The target was a HicA family addiction module toxin from the Parcubacteria group.

Target sequence: MPRFGRKVFSGEETVKILVKHFGFETVKTKGSHVKCRKEVDGRRITTIVPQHKELAPGTFLSALDLAEVTKEKFLIVANKKRK

Starting nanobody, numbered sequentially: DVQLQASGGGSVQAGGSLRLSCVASQNKVSEGQMGWYRQVPGSQRERVALIYILLIQYAGSVEGRFTISRDNAKNSIYLQMNNLKPEDSAVYYCRAGVEGEYWGQGTQVTVSS

Here is the predicted structure of the unmutated complex.
Amino acid sequence: MPRFGRKVFSGEETVKILVKHFGFETVKTKGSHVKCRKEVDGRRITTIVPQHKELAPGTFLSALDLAEVTKEKFLIVANKKRK
Amino acid sequence: DVQLQASGGGSVQAGGSLRLSCVASQNKVSEGQMGWYRQVPGSQRERVALIYILLIQYAGSVEGRFTISRDNAKNSIYLQMNNLKPEDSAVYYCRAGVEGEYWGQGTQVTVSS
Repeated sequence: MPRFGRKVFSGEETVKILVKHFGFETVKTKGSHVKCRKEVDGRRITTIVPQHKELAPGTFLSALDLAEVTKEKFLIVANKKRK
Repeated sequence: DVQLQASGGGSVQAGGSLRLSCVASQNKVSEGQMGWYRQVPGSQRERVALIYILLIQYAGSVEGRFTISRDNAKNSIYLQMNNLKPEDSAVYYCRAGVEGEYWGQGTQVTVSS
């Protein structure tokens, strides 16, 4: 059965989840884009999240790919928080 | 039905330079990632360079020698390859979006010693 409804994430929601649940911190960026960064075993992981009210699917997937967070893991965390 | 056209491949001696271009027929990824991959026969494609908004990443083996750039007005990305080595020989592919959906035709790069 397909999942009921499809959640489209905002840039703000995406940043909050990355920061709270995936160990990222925000880095000062100019304009409507937020840079998120974390350190993993001496390696720096960086992504950028545009602060749109609704992220286009390609943008959302690109932000997660650069964060090295799978869509599946992100959604599990996002759905868990709704409880 | 993705239309990506890559060009600029060819043969060059070690130490030489080449510039690859990739033109998208439509601007499908203005805030999505684009990049270059390469493949030698019998191996998996390797990500060489990626551009996403202002974020640029390179494979360690090409860092300092290759430069990716984007011209949004032309829906194009480029790969400037300097100080080429025989191990850079491969078919180079451009890609738009996250893996699996939008690939260009490959362009052969051959670097002879």

All structures and binding effects were predicted computationally rather than measured.

## Design 1

The nanobody received G32V, L54N and L55K. G32 and L54 had only grazed the target, while L55 lay against its T46, I48 and L66. In this variant, predicted binding was far weaker than in the starting design, the initial baseline. No reliable pose emerged, perhaps because lysine put a charge on a largely nonpolar patch.

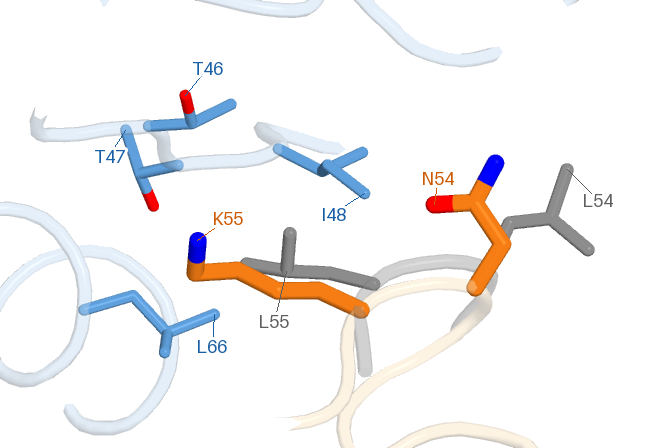
L55K and L54N near target T46, I48 and L66, with old side chains gray, new ones orange and target residues blue. The close-ups each come from a single predicted structure, whose polar contacts are dashed; only those that persist from model to model count as bonds in the text.

## Design 2

Y52L was paired with L54I. Y52 had touched target I48, S62, A63 and L66 and hydrogen-bonded to the I48 backbone. The pair greatly weakened predicted binding. The model could not place the binder confidently; leucine may have been too small to replace the ring.

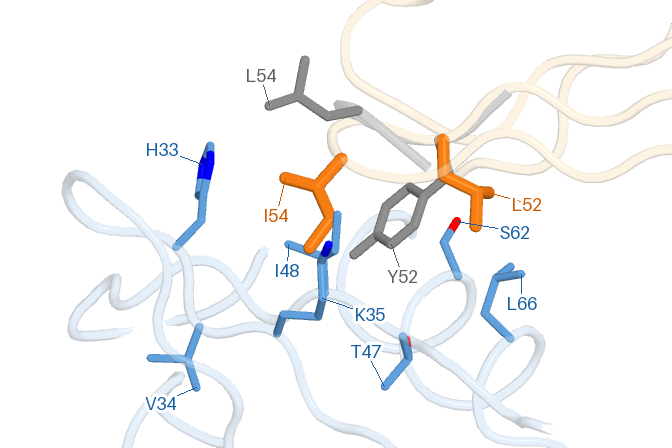
Y52L and L54I, overlaid on the earlier pose, near target I48, S62 and L66.

## Design 3

K28P, Y52F and I53L came next. K28 had made no lasting contact, Y52 had lain between target strand and helix, and I53 had touched target I48 and P50. Relative to the baseline, the substitutions strengthened the predicted association, and all were carried forward.

F52 lost the hydrogen bond but added target T59, while L53 and L54 reached target H33. Binder E31 gave up target P50 and H52 and gained a backbone bond to T59. Broader nonpolar packing probably outweighed the losses.

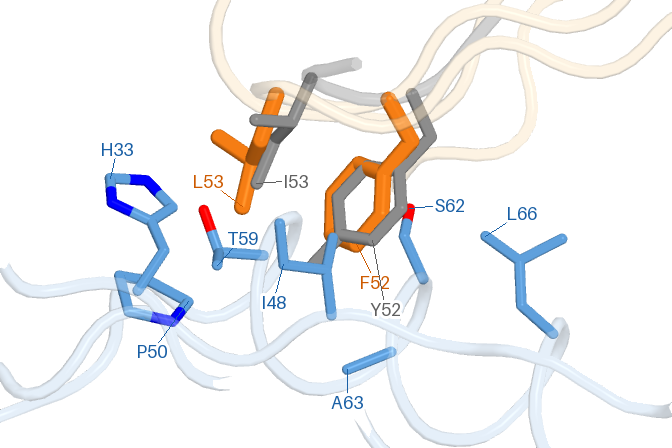
Y52F and I53L among target H33, I48, P50, T59 and L66.

## Design 4

This design combined E31D, Q33G, L54D and V98T. E31 had hydrogen-bonded to target T59, and Q33 to S62 and D65. L54 had rested on target K30, H33 and I48, while V98 skimmed the helix. The modelled complex was likely looser than the baseline's. G33 kept only a backbone bond to S62 and D54 made scant contact, so the shorter side chains probably left gaps.

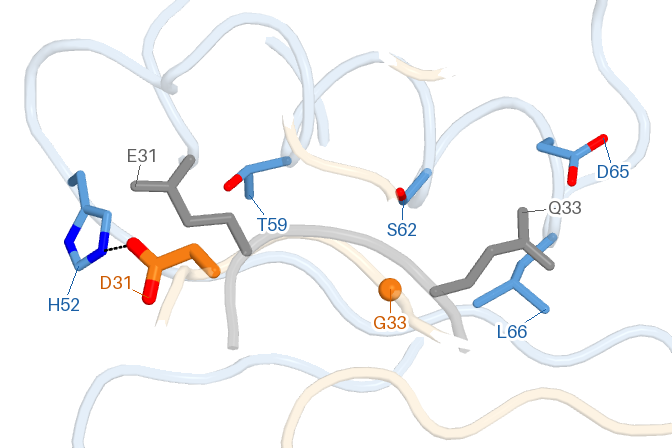
E31D and Q33G near target T59, S62 and D65.

## Design 5

E31D and L54D returned with Q57V and E99S. Q57 had brushed target T46, and E99 had leaned on L61. Predicted binding was weaker than in the baseline. D54 hydrogen-bonded to target H33, but V57 and S99 made no steady contact, suggesting that one new bond could not repay the lost packing.

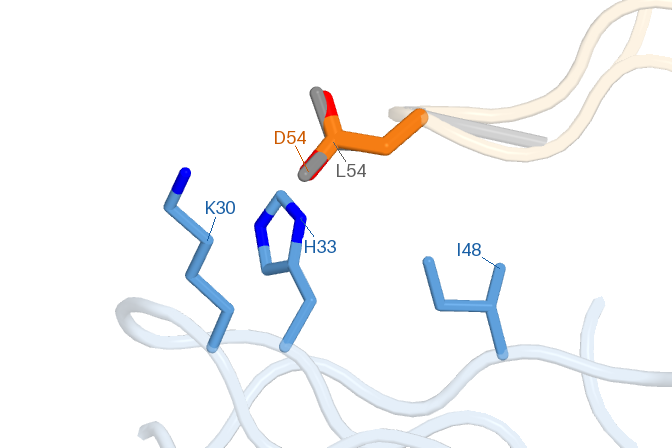
L54D beside target K30, H33 and I48.

## Design 6

The substitutions were G32Q, L50I, L55P and R95K. L50 had touched target L66, and L55 the T46–I48 strand; G32 and R95 had made little or no contact. The set sharply weakened predicted binding. No dependable pose was found. Proline, which restricts the backbone, may have distorted CDR2.

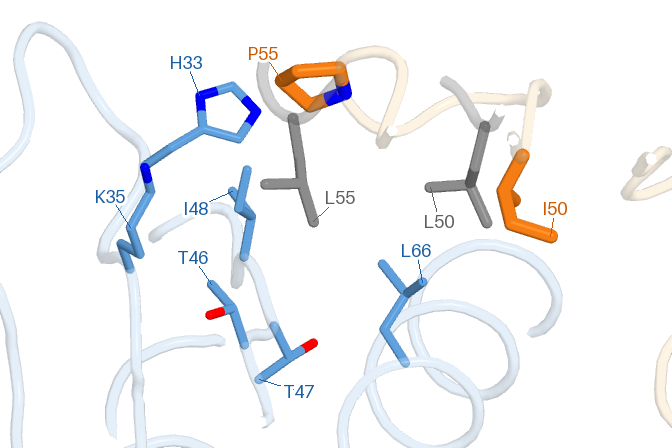
L55P and L50I near target T46, I48 and L66.

## Design 7

E31D and L54D were joined by Q33S and G100Y. Q33 had bonded to target S62 and D65, whereas G100 had no stable partner. Relative to the baseline, the predicted association was about unchanged, and the set was not kept. D31 added contacts with target A56 and G58, including a hydrogen bond to the G58 backbone. These may have offset S33's loss of D65 and D54's reduced packing.

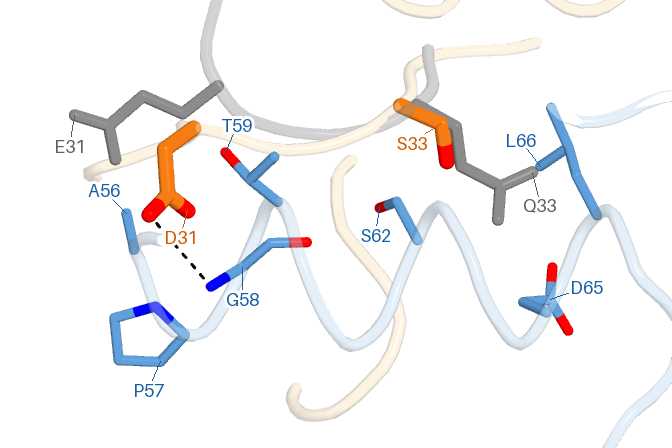
E31D and Q33S near target A56, G58, T59, S62 and D65.

## Design 8

F52V, L54G and L55I altered three CDR2 residues that shared contact with target I48. The modelled complex was likely far looser than the baseline's. Its pose was unresolved, plausibly because valine and glycine removed much of the surface covering I48.

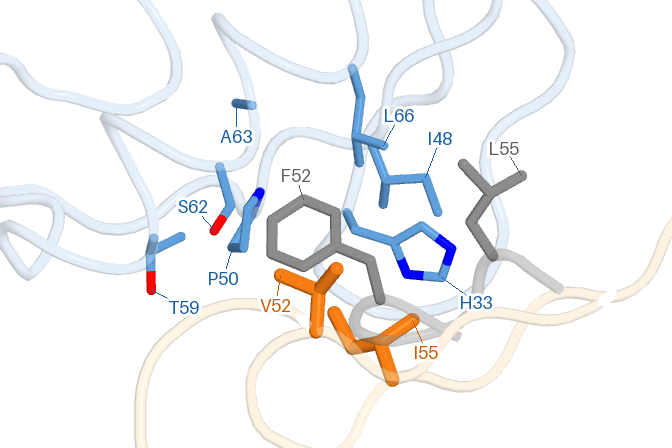
F52V and L55I near target I48, A63 and L66.

## Design 9

L50M, L54T and Q57K replaced residues that had touched target L66, covered K30, H33 and I48, and grazed T46, respectively. In this variant, predicted binding was weaker than in the baseline. M50 retained L66 and K57 bonded to the T46 backbone, but T54 scarcely reached H33 and I48, the likeliest cost.

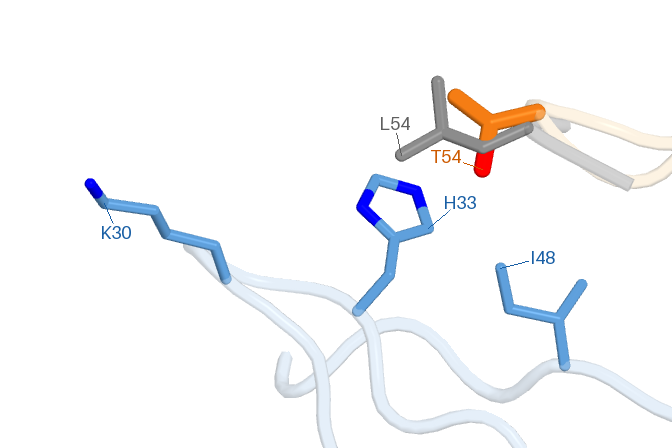
L54T beside target K30, H33 and I48.

## Design 10

F52W accompanied R95D and V98D. F52 had fitted between target I48 and the helix, R95 had lacked a steady partner, and V98 had skimmed the helix. The set greatly weakened predicted binding, leaving no trustworthy pose. Tryptophan may have been too bulky, or the aspartates repelled by target D65.

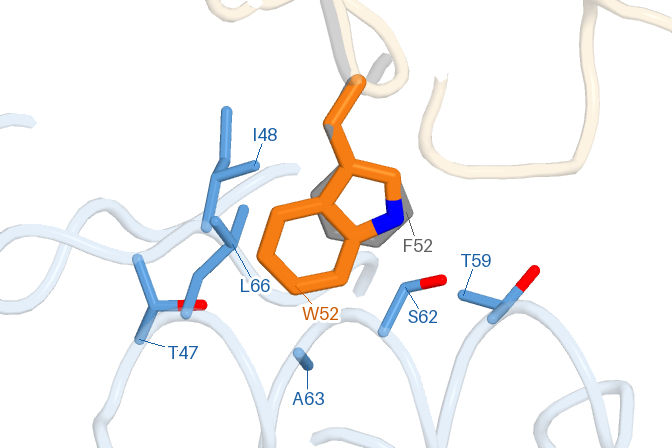
F52W, overlaid on the earlier pose, among target I48, T59, A63 and L66.

## Design 11

This design carried E31H, Q33D, L53H and Q57E. E31 and Q33 had bonded to the target helix, L53 had covered target H33, I48 and P50, and Q57 had brushed T46. Relative to the baseline, the predicted association was much weaker. Without a settled pose the cause was uncertain, though D33 would have faced the like charge of target D65.

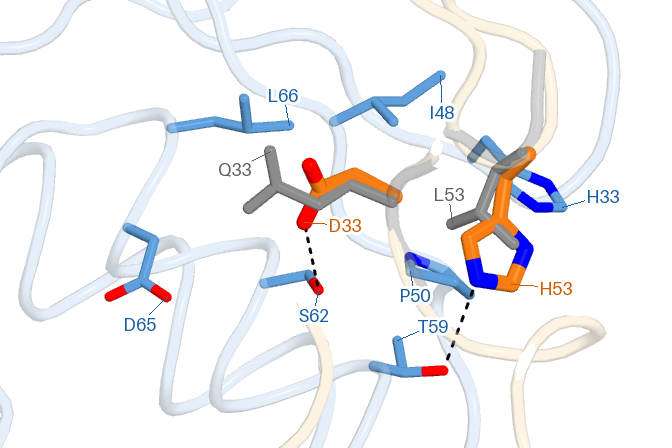
L53H and Q33D near target I48, P50, S62 and D65.

## Design 12

L53Y, L55Q and G97I were combined. Both leucines had lain on the target surface around I48, and G97 had made a backbone bond to target S62. The modelled complex was likely far looser than the baseline's. Y53 bonded to target T59, I97 touched L61 and D65, and R95 formed a salt bridge with D65. However, positions 53 and 54 left I48 and Q55 lost T46 and T47, so eroded strand packing probably dominated.

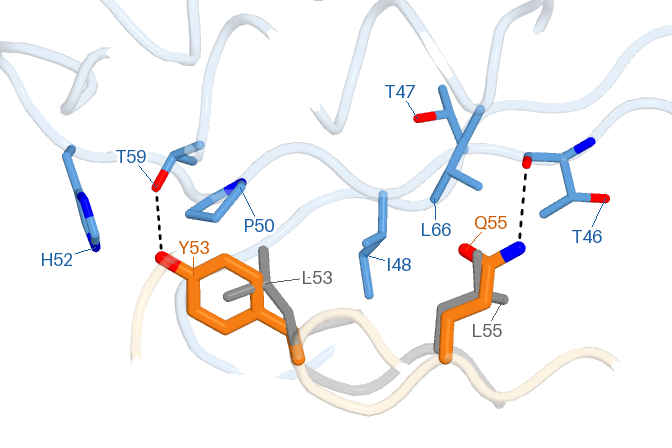
L53Y and L55Q near target T46, I48, P50 and T59.

## Design 13

E31Y was paired with L54E. E31 had bonded to target T59, and L54 had rested on K30, H33 and I48. Predicted binding was stronger than in the baseline, and both substitutions were retained.

E54 hydrogen-bonded to target H33 while still packing on H33 and I48, which the shorter aspartate had not fully managed. Binder E99 gained a salt bridge with target K71. Y31 lost the T59 bonds and made only glancing contact, so glutamate's reach seemed the likelier benefit, although neither substitution was tested alone.

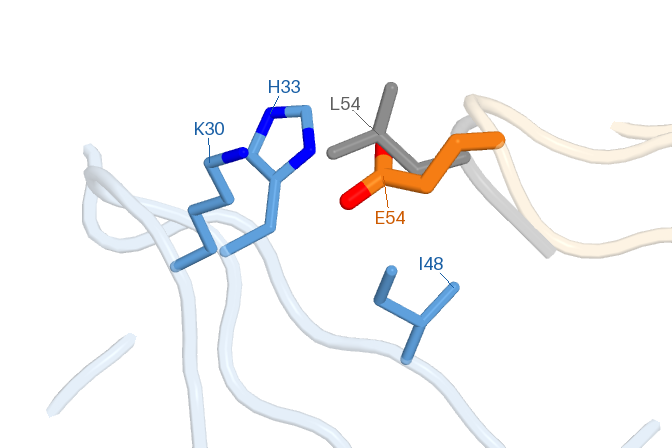
L54E beside target K30, H33 and I48.

## Design 14

Q33S and V98T were made together. Q33 had bonded to target S62 and D65, and V98 in this baseline had packed against L61, S62 and D65. The pair greatly weakened predicted binding. S33 kept only its backbone bond and T98 hardly met the helix. New bonds from binder R95 to D65 and G97 to S62 apparently could not compensate.

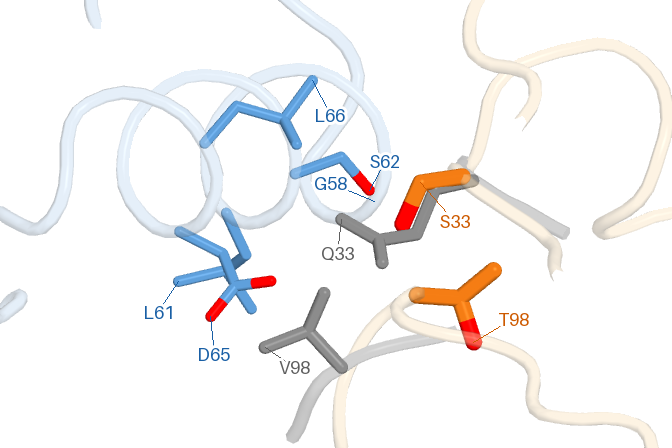
Q33S and V98T near target L61, S62 and D65.

## Design 15

Y31V and L50D replaced residues that had grazed target G58 and S62 and packed against L66, respectively. Relative to the baseline, the predicted association was far weaker. V31 had no lasting contact, D50 scarcely reached L66, and binder Q33 and V98 lost their hold on target D65. A carboxylate probably suited the nonpolar L66 poorly.

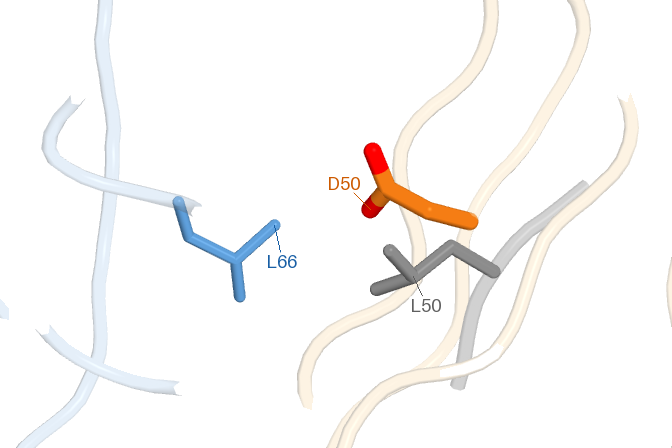
L50D beside target L66.

## Design 16

Q33S and V98T returned with Y31D and G97L. Q33 and V98 had both engaged target S62 and D65, Y31 had skimmed the helix, and G97 had lacked steady contact. The modelled complex was likely tighter than the baseline's, and all four were kept.

D31 packed on target A56 and G58 and hydrogen-bonded to G58 and T59, at the helix start, where a short acidic side chain often fits well. S33 and L97 bonded to target S62, L97 packed on D65, and R95 formed a salt bridge with D65, although E99 lost L61 and K71. Since Q33S with V98T had fared badly in design 14, Y31D, G97L or both apparently changed the balance.

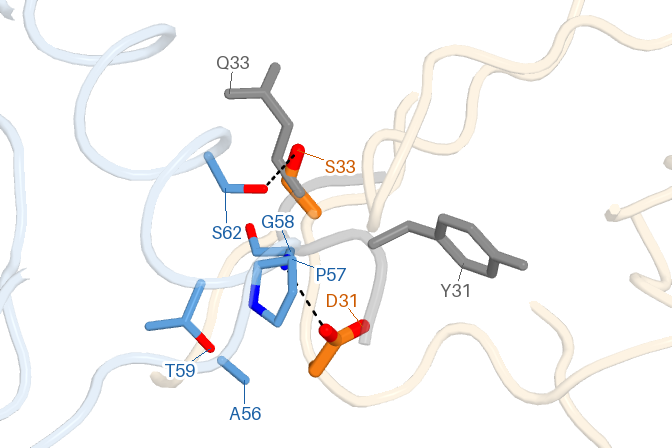
Y31D and Q33S, with the old binder overlaid on the new pose, near target A56, G58, T59 and S62.

## What the predictions favored

Design 16 was the best overall, with a confidently modelled interface and far stronger predicted binding than the start. It carried K28P, E31D, Q33S, Y52F, I53L, L54E, G97L and V98T.

Final sequence: DVQLQASGGGSVQAGGSLRLSCVASQNPVSDGSMGWYRQVPGSQRERVALIFLELIQYAGSVEGRFTISRDNAKNSIYLQMNNLKPEDSAVYYCRALTEGEYWGQGTQVTVSS

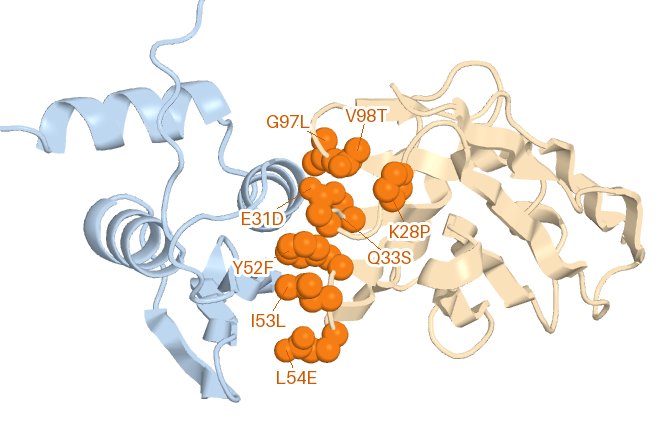
The final complex, with the target pale blue, the binder pale orange and side chains differing from the start as orange spheres.

The predictions favored a nonpolar CDR2 surface over target I48 and L66: phenylalanine at binder position 52 and leucines at 50, 53 and 55. At 54, they favored glutamate, long enough both to pack and to bond with target H33. Along the target helix, they favored binder D31 at G58 and T59, S33 and L97 at S62, and R95 at D65, as a combination; the R95 salt bridge also appeared in much poorer designs.

Although substitutions were always tested in groups, the results argued against a nonaromatic or larger residue at 52, polar replacements at 50, 53 or 55, proline at 55, and shortening both 33 and 98 without new helix contacts.